Side-chain replacements in a nanobody against Crenothrix polyspora ferredoxin–NAD(+) reductase

Target, ferredoxin–NAD(+) reductase (possibly a single domain): MLLVGTGTGLAPLVGIIYDALQQNHTGPIHLFHGSRDIDGLYLMNEMRELAVTVDNFYYTPCLSGENTATDLITGRAHDVAFAATPTLKGWRVYLCGHPEMVQQTQKKAYLKGASLSDIYTDAFHVNLPTVNVVSSNAF

Starting nanobody: EVQLVESGGGLVQTGDSLRLSCAASGSVIGNNYVAWFRQAPGKQRELVARVNTRDIPDYADFAKVRFTISRDTAKQTVYLQMSSLRPEDTAVYYCAVLYDRVLYWGQGTQVTVSS

Computed backbone of the complex, before any changes:
Amino acid sequence: MLLVGTGTGLAPLVGIIYDALQQNHTGPIHLFHGSRDIDGLYLMNEMRELAVTVDNFYYTPCLSGENTATDLITGRAHDVAFAATPTLKGWRVYLCGHPEMVQQTQKKAYLKGASLSDIYTDAFHVNLPTVNVVSSNAF
Amino acid sequence: EVQLVESGGGLVQTGDSLRLSCAASGSVIGNNYVAWFRQAPGKQRELVARVNTRDIPDYADFAKVRFTISRDTAKQTVYLQMSSLRPEDTAVYYCAVLYDRVLYWGQGTQVTVSS
């Protein structure tokens, strides 16, 4: 499972992670969470403790803006995720956050081998109707 | 409510062995993620050993040869067998269990290794 979230898009992804762990998912679970600044990386201590306790859960917090922190990766969460995952063949992909991140990441995940039926998206769309047809399942 | 109580800590000498126990107040030790952590004075808490839901253990590099994690589901207890102890192993040792979406922690047991 690959999970990429920006801002408050972490919250639904945390729920998906706990559901997978309760169902005894044994494959890798990689969470990338991005924010412009450090204040947006909420639940960082909880996710770090979970990643150390659970042997198949991996957590990478990312800063896309100014980063003077010593132990945080500089970059956008989806860029860091794709650098870490050379192929997504056979992976489930969960994307939650800003619409541009979700759209770009969905396209690149498909190009990296993920099936369209295995890509799940929840973008921060405004109340306006959208005609974007994406082959994804809501979570 | 799940409570975890560590015991078996104390003052020992370099080269000694020590067995830590973590008793759970409920039926939570079997088929859950369990781990031992330690925190030395002035340092961040670090993983010592963990066991996944299939009883496969994993160890920090410093623990791989000298320490053994195990669990007894009948007693609802997690163990850490420590051998060849060194002054660098001086820390408060904590057990943790992931149960029902919550990571539970014990209050810790002090291990002090004198030279």

The site combined two helical stretches of the target, around Y18 and D19 and from E49 to T53, with the loops at N24–T26 and V54–N56. The binder's CDR3 and framework lay against the helices, while CDR1 and CDR2 mainly faced the loops. Numbering is sequential along each chain and follows no antibody scheme.

All structures and outcomes here were computed, and none came from an experiment. A script made each mutant from the template, meaning the best design up to that point, and each was compared with that template.

The first mutant was N52H/R101M/L103Y. Binder N52 had hydrogen-bonded to target D55, R101 had lain against target Y18 and paired with D19, and L103 had touched target E49 and T53. The predicted loss was large, and no reliable complex emerged. Removing the salt bridge may have contributed, but the replacements could not be separated.

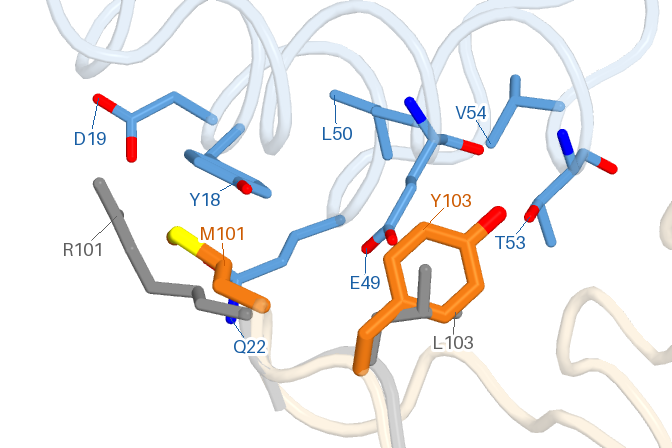
R101M and L103Y overlaid on the template's pose near target Y18, D19, E49 and T53, with old side chains gray, new ones orange and target residues blue. Each close-up shows one of several predicted models, with close polar atoms joined by dashes; only those that persist from model to model count as bonds in the text.

Y33F/D100S/R101K again changed R101, along with Y33, which touched target V54 and hydrogen-bonded to N56, and D100, which grazed target Q22. It came out far behind in the prediction and could not be placed with confidence. Keeping a ring at 33 and a positive charge at 101 was not enough in this combination.

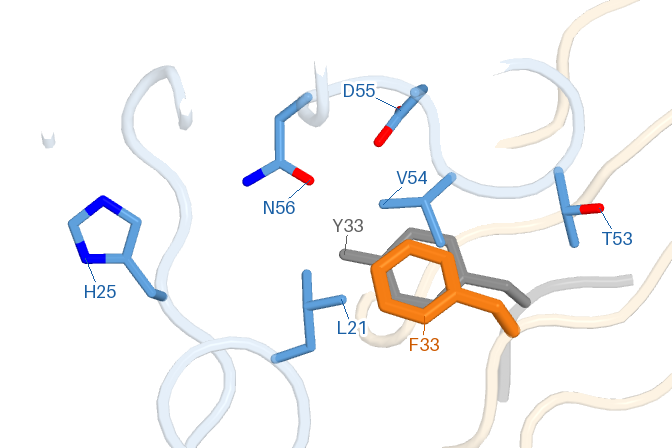
Y33F beside target L21, V54 and N56.

In L98V/R101Y/V102K, binder L98 had touched target L50, R101 had held target Y18 and D19, and V102 had lacked a steady partner. The mutant was expected to enhance affinity and became the template. V98 met target Y18 and L50, while K102 only brushed Y18. Y101 lay across target G15, Y18 and D19 and hydrogen-bonded to D19. Its ring plausibly filled the space over the glycine while preserving a polar link to the aspartate, though its share of the gain was not isolated.

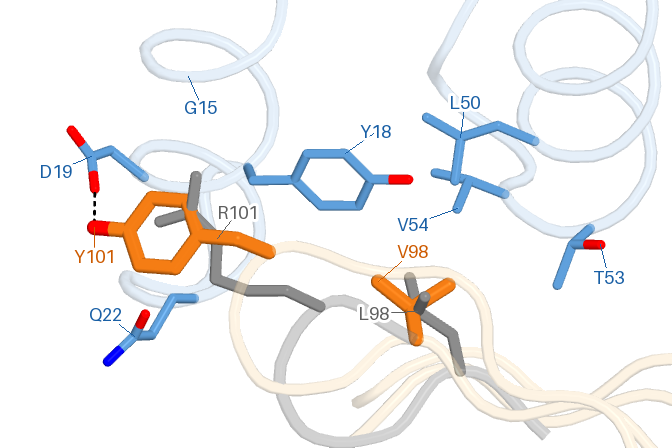
R101Y and L98V with target G15, Y18, D19 and L50.

N52H/Y101N replaced that tyrosine together with the asparagine bonded to target D55. It was far inferior by the score, with no dependable pose. Asparagine at 101 probably covered too little of the helix, and histidine at 52 may have fitted poorly against target D55.

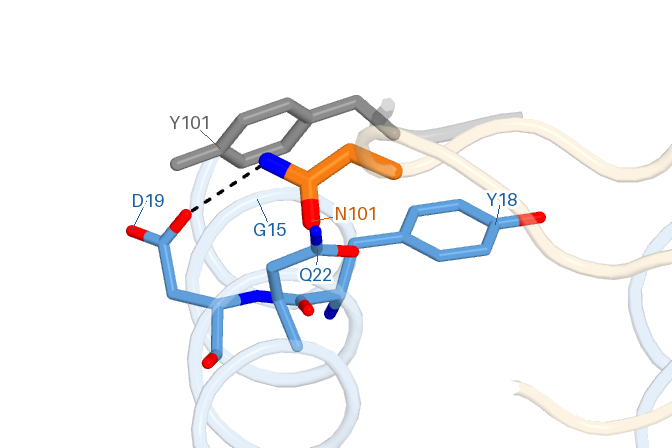
Y101N near target G15, Y18, D19 and Q22.

Next came Y33D/V98I/Y101V. Binder Y33 had contacted target L21, V54 and N56, V98 had touched target Y18 and L50, and Y101 had covered the helix near target G15. A large predicted loss followed, and the binding geometry was unresolved. Losing two aromatic rings and putting a carboxylate beside nonpolar target residues were both plausible costs.

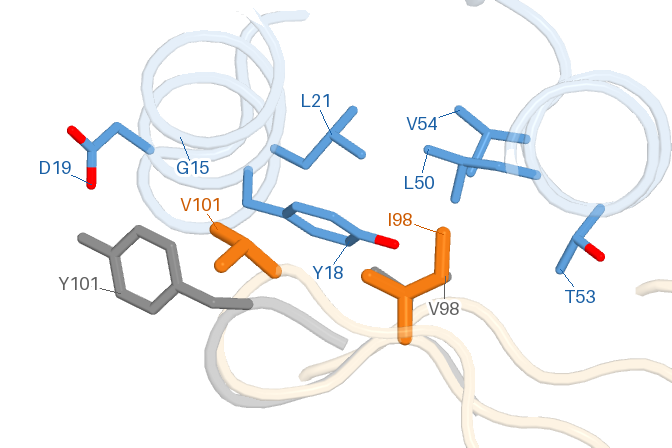
Y101V and V98I superimposed on the template's pose, with target G15, Y18, D19 and L50.

V34A/T53V/Y101R altered binder V34, which had no steady contact, binder T53, which grazed target N24, and the tyrosine on the helix. It was expected to reduce affinity. V53 rested on target N24, and R101 touched target Y18 and restored the D19 salt bridge, but missed G15. This suggested that tyrosine's fit mattered more here than charge pairing.

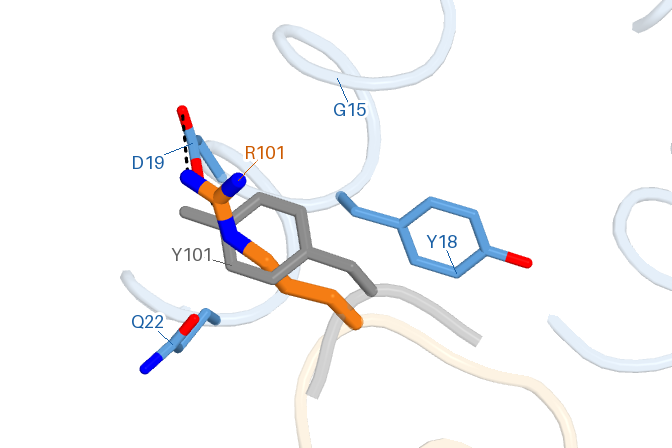
Y101R facing target G15, Y18, D19 and Q22.

In N31Q/Y33H, binder N31 had made no lasting contact, whereas Y33 had touched target L21 and V54 and hydrogen-bonded to N56. The pair came out ahead in the prediction and was carried forward. Q31 just reached target N24, and H33 retained only the V54 contact. These contacts did not readily explain the gain, but the bond to target N56 appeared dispensable.

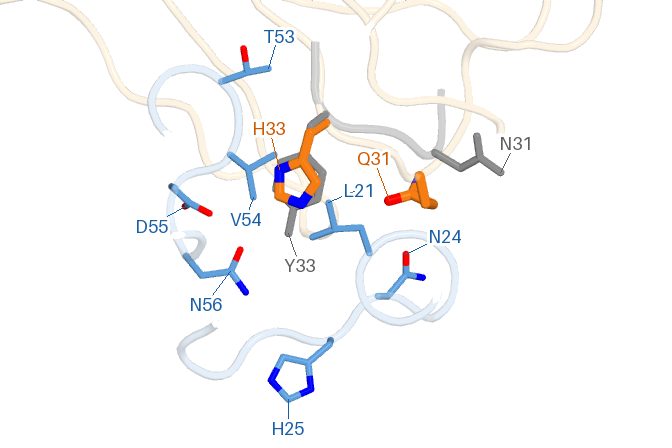
Y33H and N31Q among target L21, N24, V54 and N56.

H33G/N52F changed the binder residues that rested on target V54 and hydrogen-bonded to target D55. Affinity was expected to fall sharply, and no convincing complex was found. Glycine has no side chain to cover a valine and phenylalanine cannot replace an amide's hydrogen bond, so either could have been responsible.

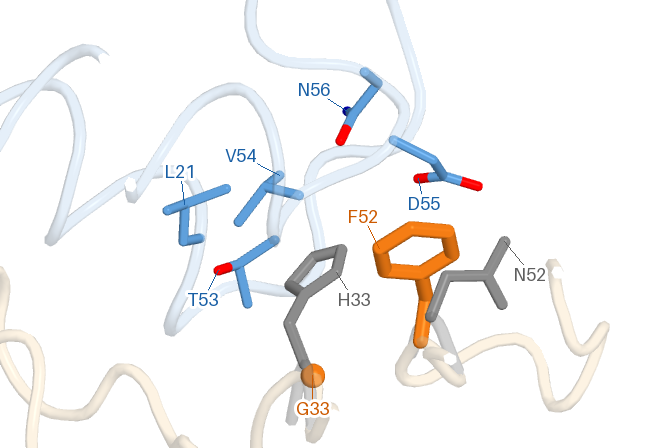
N52F and H33G mapped onto the template's pose beside target V54, D55 and N56.

H33F/Y101I replaced the histidine on target V54 and the tyrosine on target G15, Y18 and D19. By the score it was far inferior. F33 still touched V54, but I101 only skimmed Y18. The binder's L103 backbone gained a hydrogen bond to target Y18, while its T53 and R54 lost contact with target N24 and T26. The shorter, branched isoleucine probably could not stand in for tyrosine, although F33 may also have contributed.

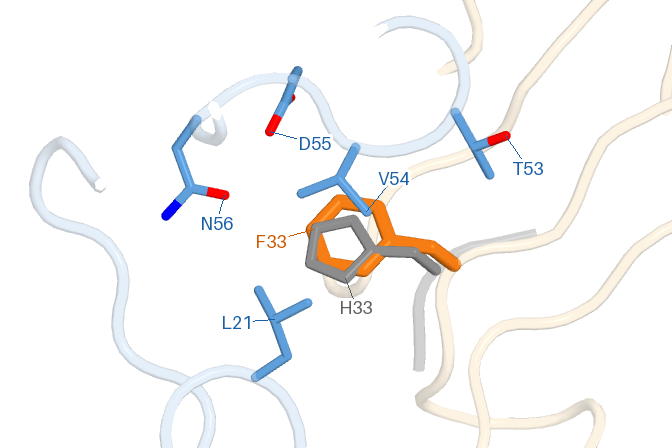
H33F next to target L21, V54 and N56.

Before T53H/D100G, binder T53 lay against target N24 and D100 lightly touched target Q22. The result was a predicted gain, and this mutant became the template. H53 spanned target N24 and T26, and the G100 backbone hydrogen-bonded to Q22. The larger ring may have covered the target loop better, and glycine may have let CDR3 bend toward the helix while removing a negative charge.

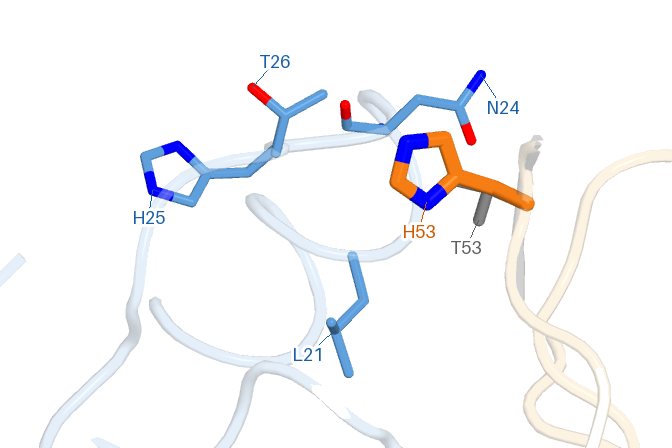
Binder T53H with target L21, N24, H25 and T26.

R50I/Y101W/L103F involved binder R50, which hydrogen-bonded to the target V52 backbone and leaned on D55, as well as Y101 by target D19 and L103 on target E49 and T53. The prediction put it far behind, without a trustworthy pose. Isoleucine could not supply arginine's hydrogen bond, and the bulkier rings may have crowded the helices.

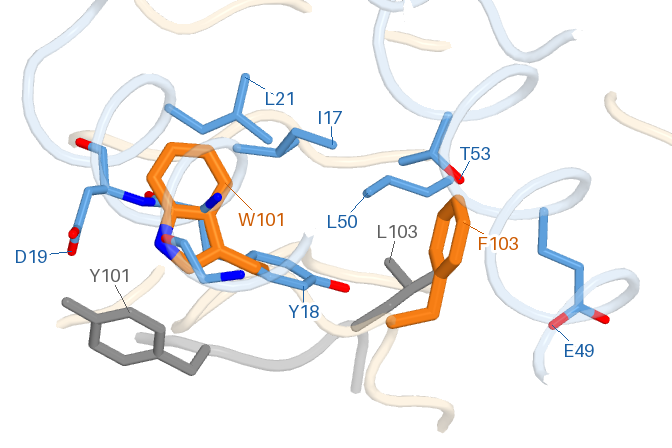
L103F and Y101W laid over the template's pose near target G15, Y18, D19, E49 and T53.

In V98L/G100T, binder V98 had touched target Y18 and L21, and G100 had bonded to Q22. The predicted loss was large. L98 kept both contacts and added target L50, but T100 lost the Q22 bond and merely grazed Y18, and Y101 came off target G15. Added bulk at either position may have shifted CDR3.

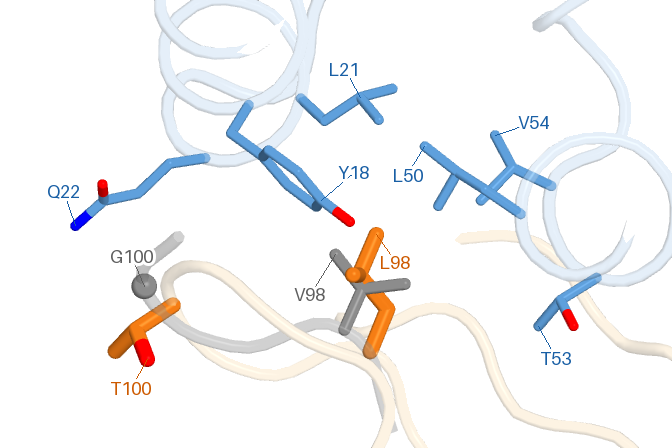
V98L and G100T with target Y18, L21, Q22 and L50.

V34A/R54A/D58E changed three binder residues with no steady target contact in the template. It was about level by the score and was not retained. A34 brushed target T53, A54 remained free, E58 sat near the like-charged target D55, and the L103 backbone bonded to target Y18. These effects were presumably small or offsetting.

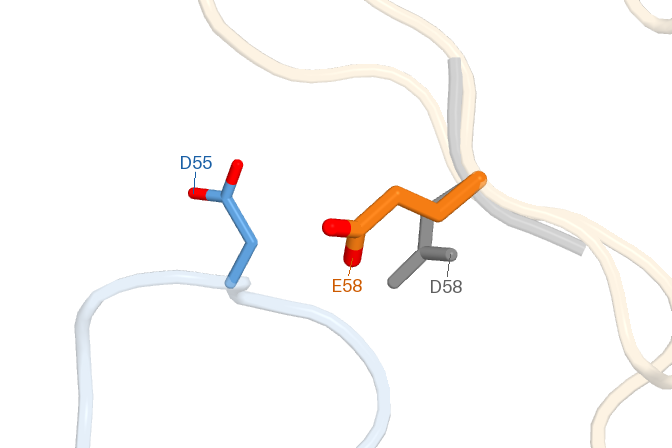
D58E beside target D55.

R50Y/G100N/Y101L replaced the binder's hydrogen-bond partners for target V52, Q22 and D19, respectively. It was expected to reduce affinity greatly, and its placement was uncertain. Disturbing several polar anchors at once was a likely cause.

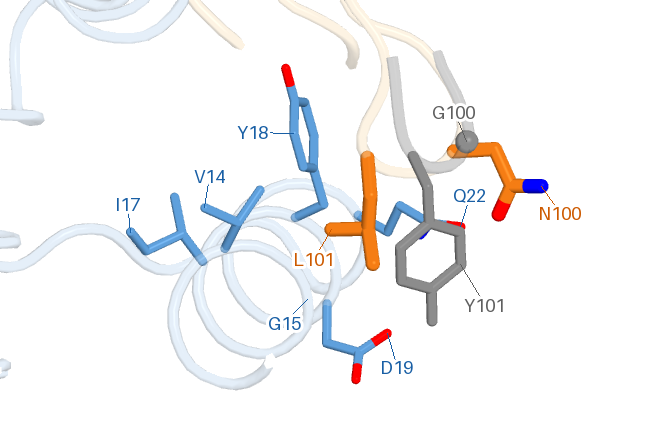
Y101L and G100N set on the template's pose by target G15, Y18, D19 and Q22.

Neither binder residue replaced in V34A/P57K had touched the target consistently. Predicted affinity was essentially unchanged, and the template stood. A34 and K57 also stayed clear of the target, which probably explained the tolerance, although binder D58 came near the like charge of target D55.

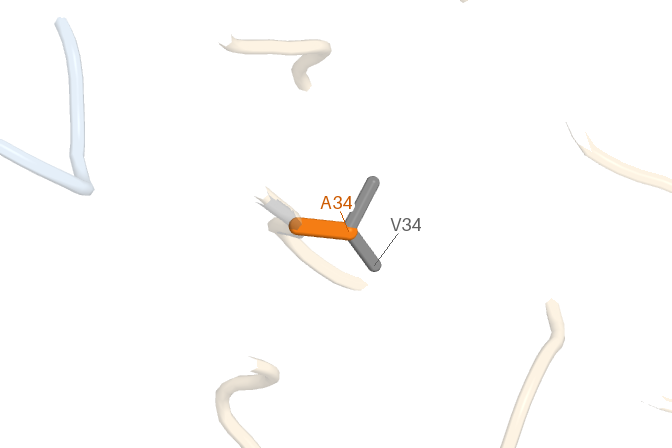
V34A, with no target residue close enough to draw.

In Q31G/A35R/G100K, binder Q31 had by then been hydrogen-bonded to target N24, A35 had grazed target T53, and G100 had bonded to target Q22. This mutant fell far behind in the prediction and gave no reliable arrangement. Arginine may have been too large for the space at 35, and both hydrogen bonds were put at risk.

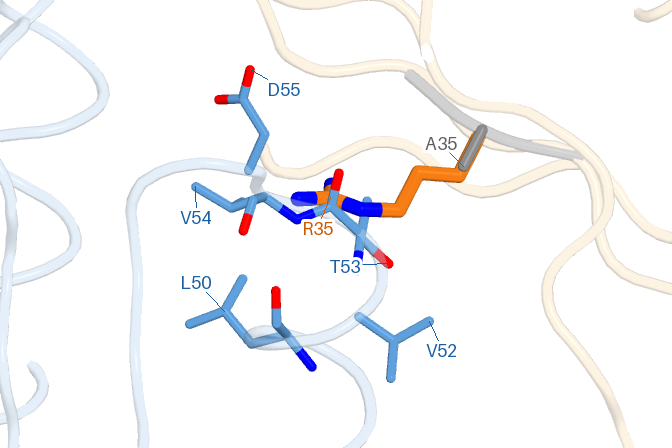
A35R overlaid on the template's pose near target L50, V52, T53 and V54.

The best design overall carried N31Q/Y33H/T53H/L98V/D100G/R101Y/V102K. It was far superior to the starting nanobody by the score, and its interface was predicted with confidence.

Final nanobody: EVQLVESGGGLVQTGDSLRLSCAASGSVIGQNHVAWFRQAPGKQRELVARVNHRDIPDYADFAKVRFTISRDTAKQTVYLQMSSLRPEDTAVYYCAVVYGYKLYWGQGTQVTVSS

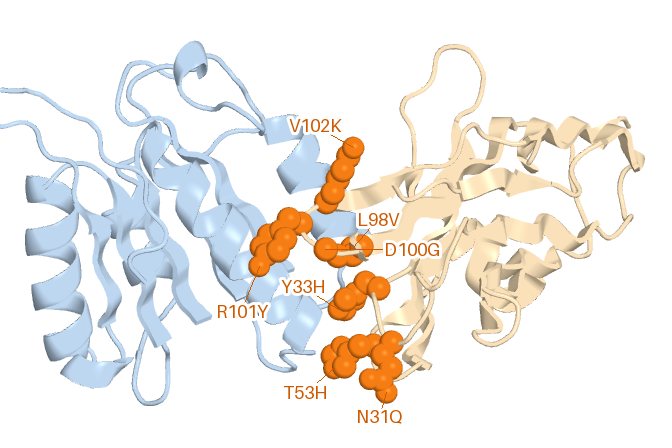
The whole final complex, with the target pale blue, the binder pale orange and side chains that differ from the start as orange spheres.

Because replacements always came in groups, preferences at single positions remained inferences. In CDR3, the predictions favored tyrosine at 101 to cover target G15 and Y18 and bond to D19, glycine at 100 to bring the backbone to target Q22, and a compact valine at 98 against target Y18 and L21. Along the target loops, they favored polar side chains with some packing surface: binder Q31 and H53 at target N24, and binder H33 on target V54. Binder R50 and N52 kept their hydrogen bonds to the target V52 backbone and D55. Binder F37, L47, L103 and W105 provided nonpolar packing around target E49, V52 and T53, though only L103 of these was varied.

The predictions disfavored combinations that replaced binder Y101, put a side chain back at 100, removed the hydrogen-bond donors R50 or N52, or added bulk at 35 or 103. Replacements confined to binder positions 34, 54, 57 and 58 made little predicted difference.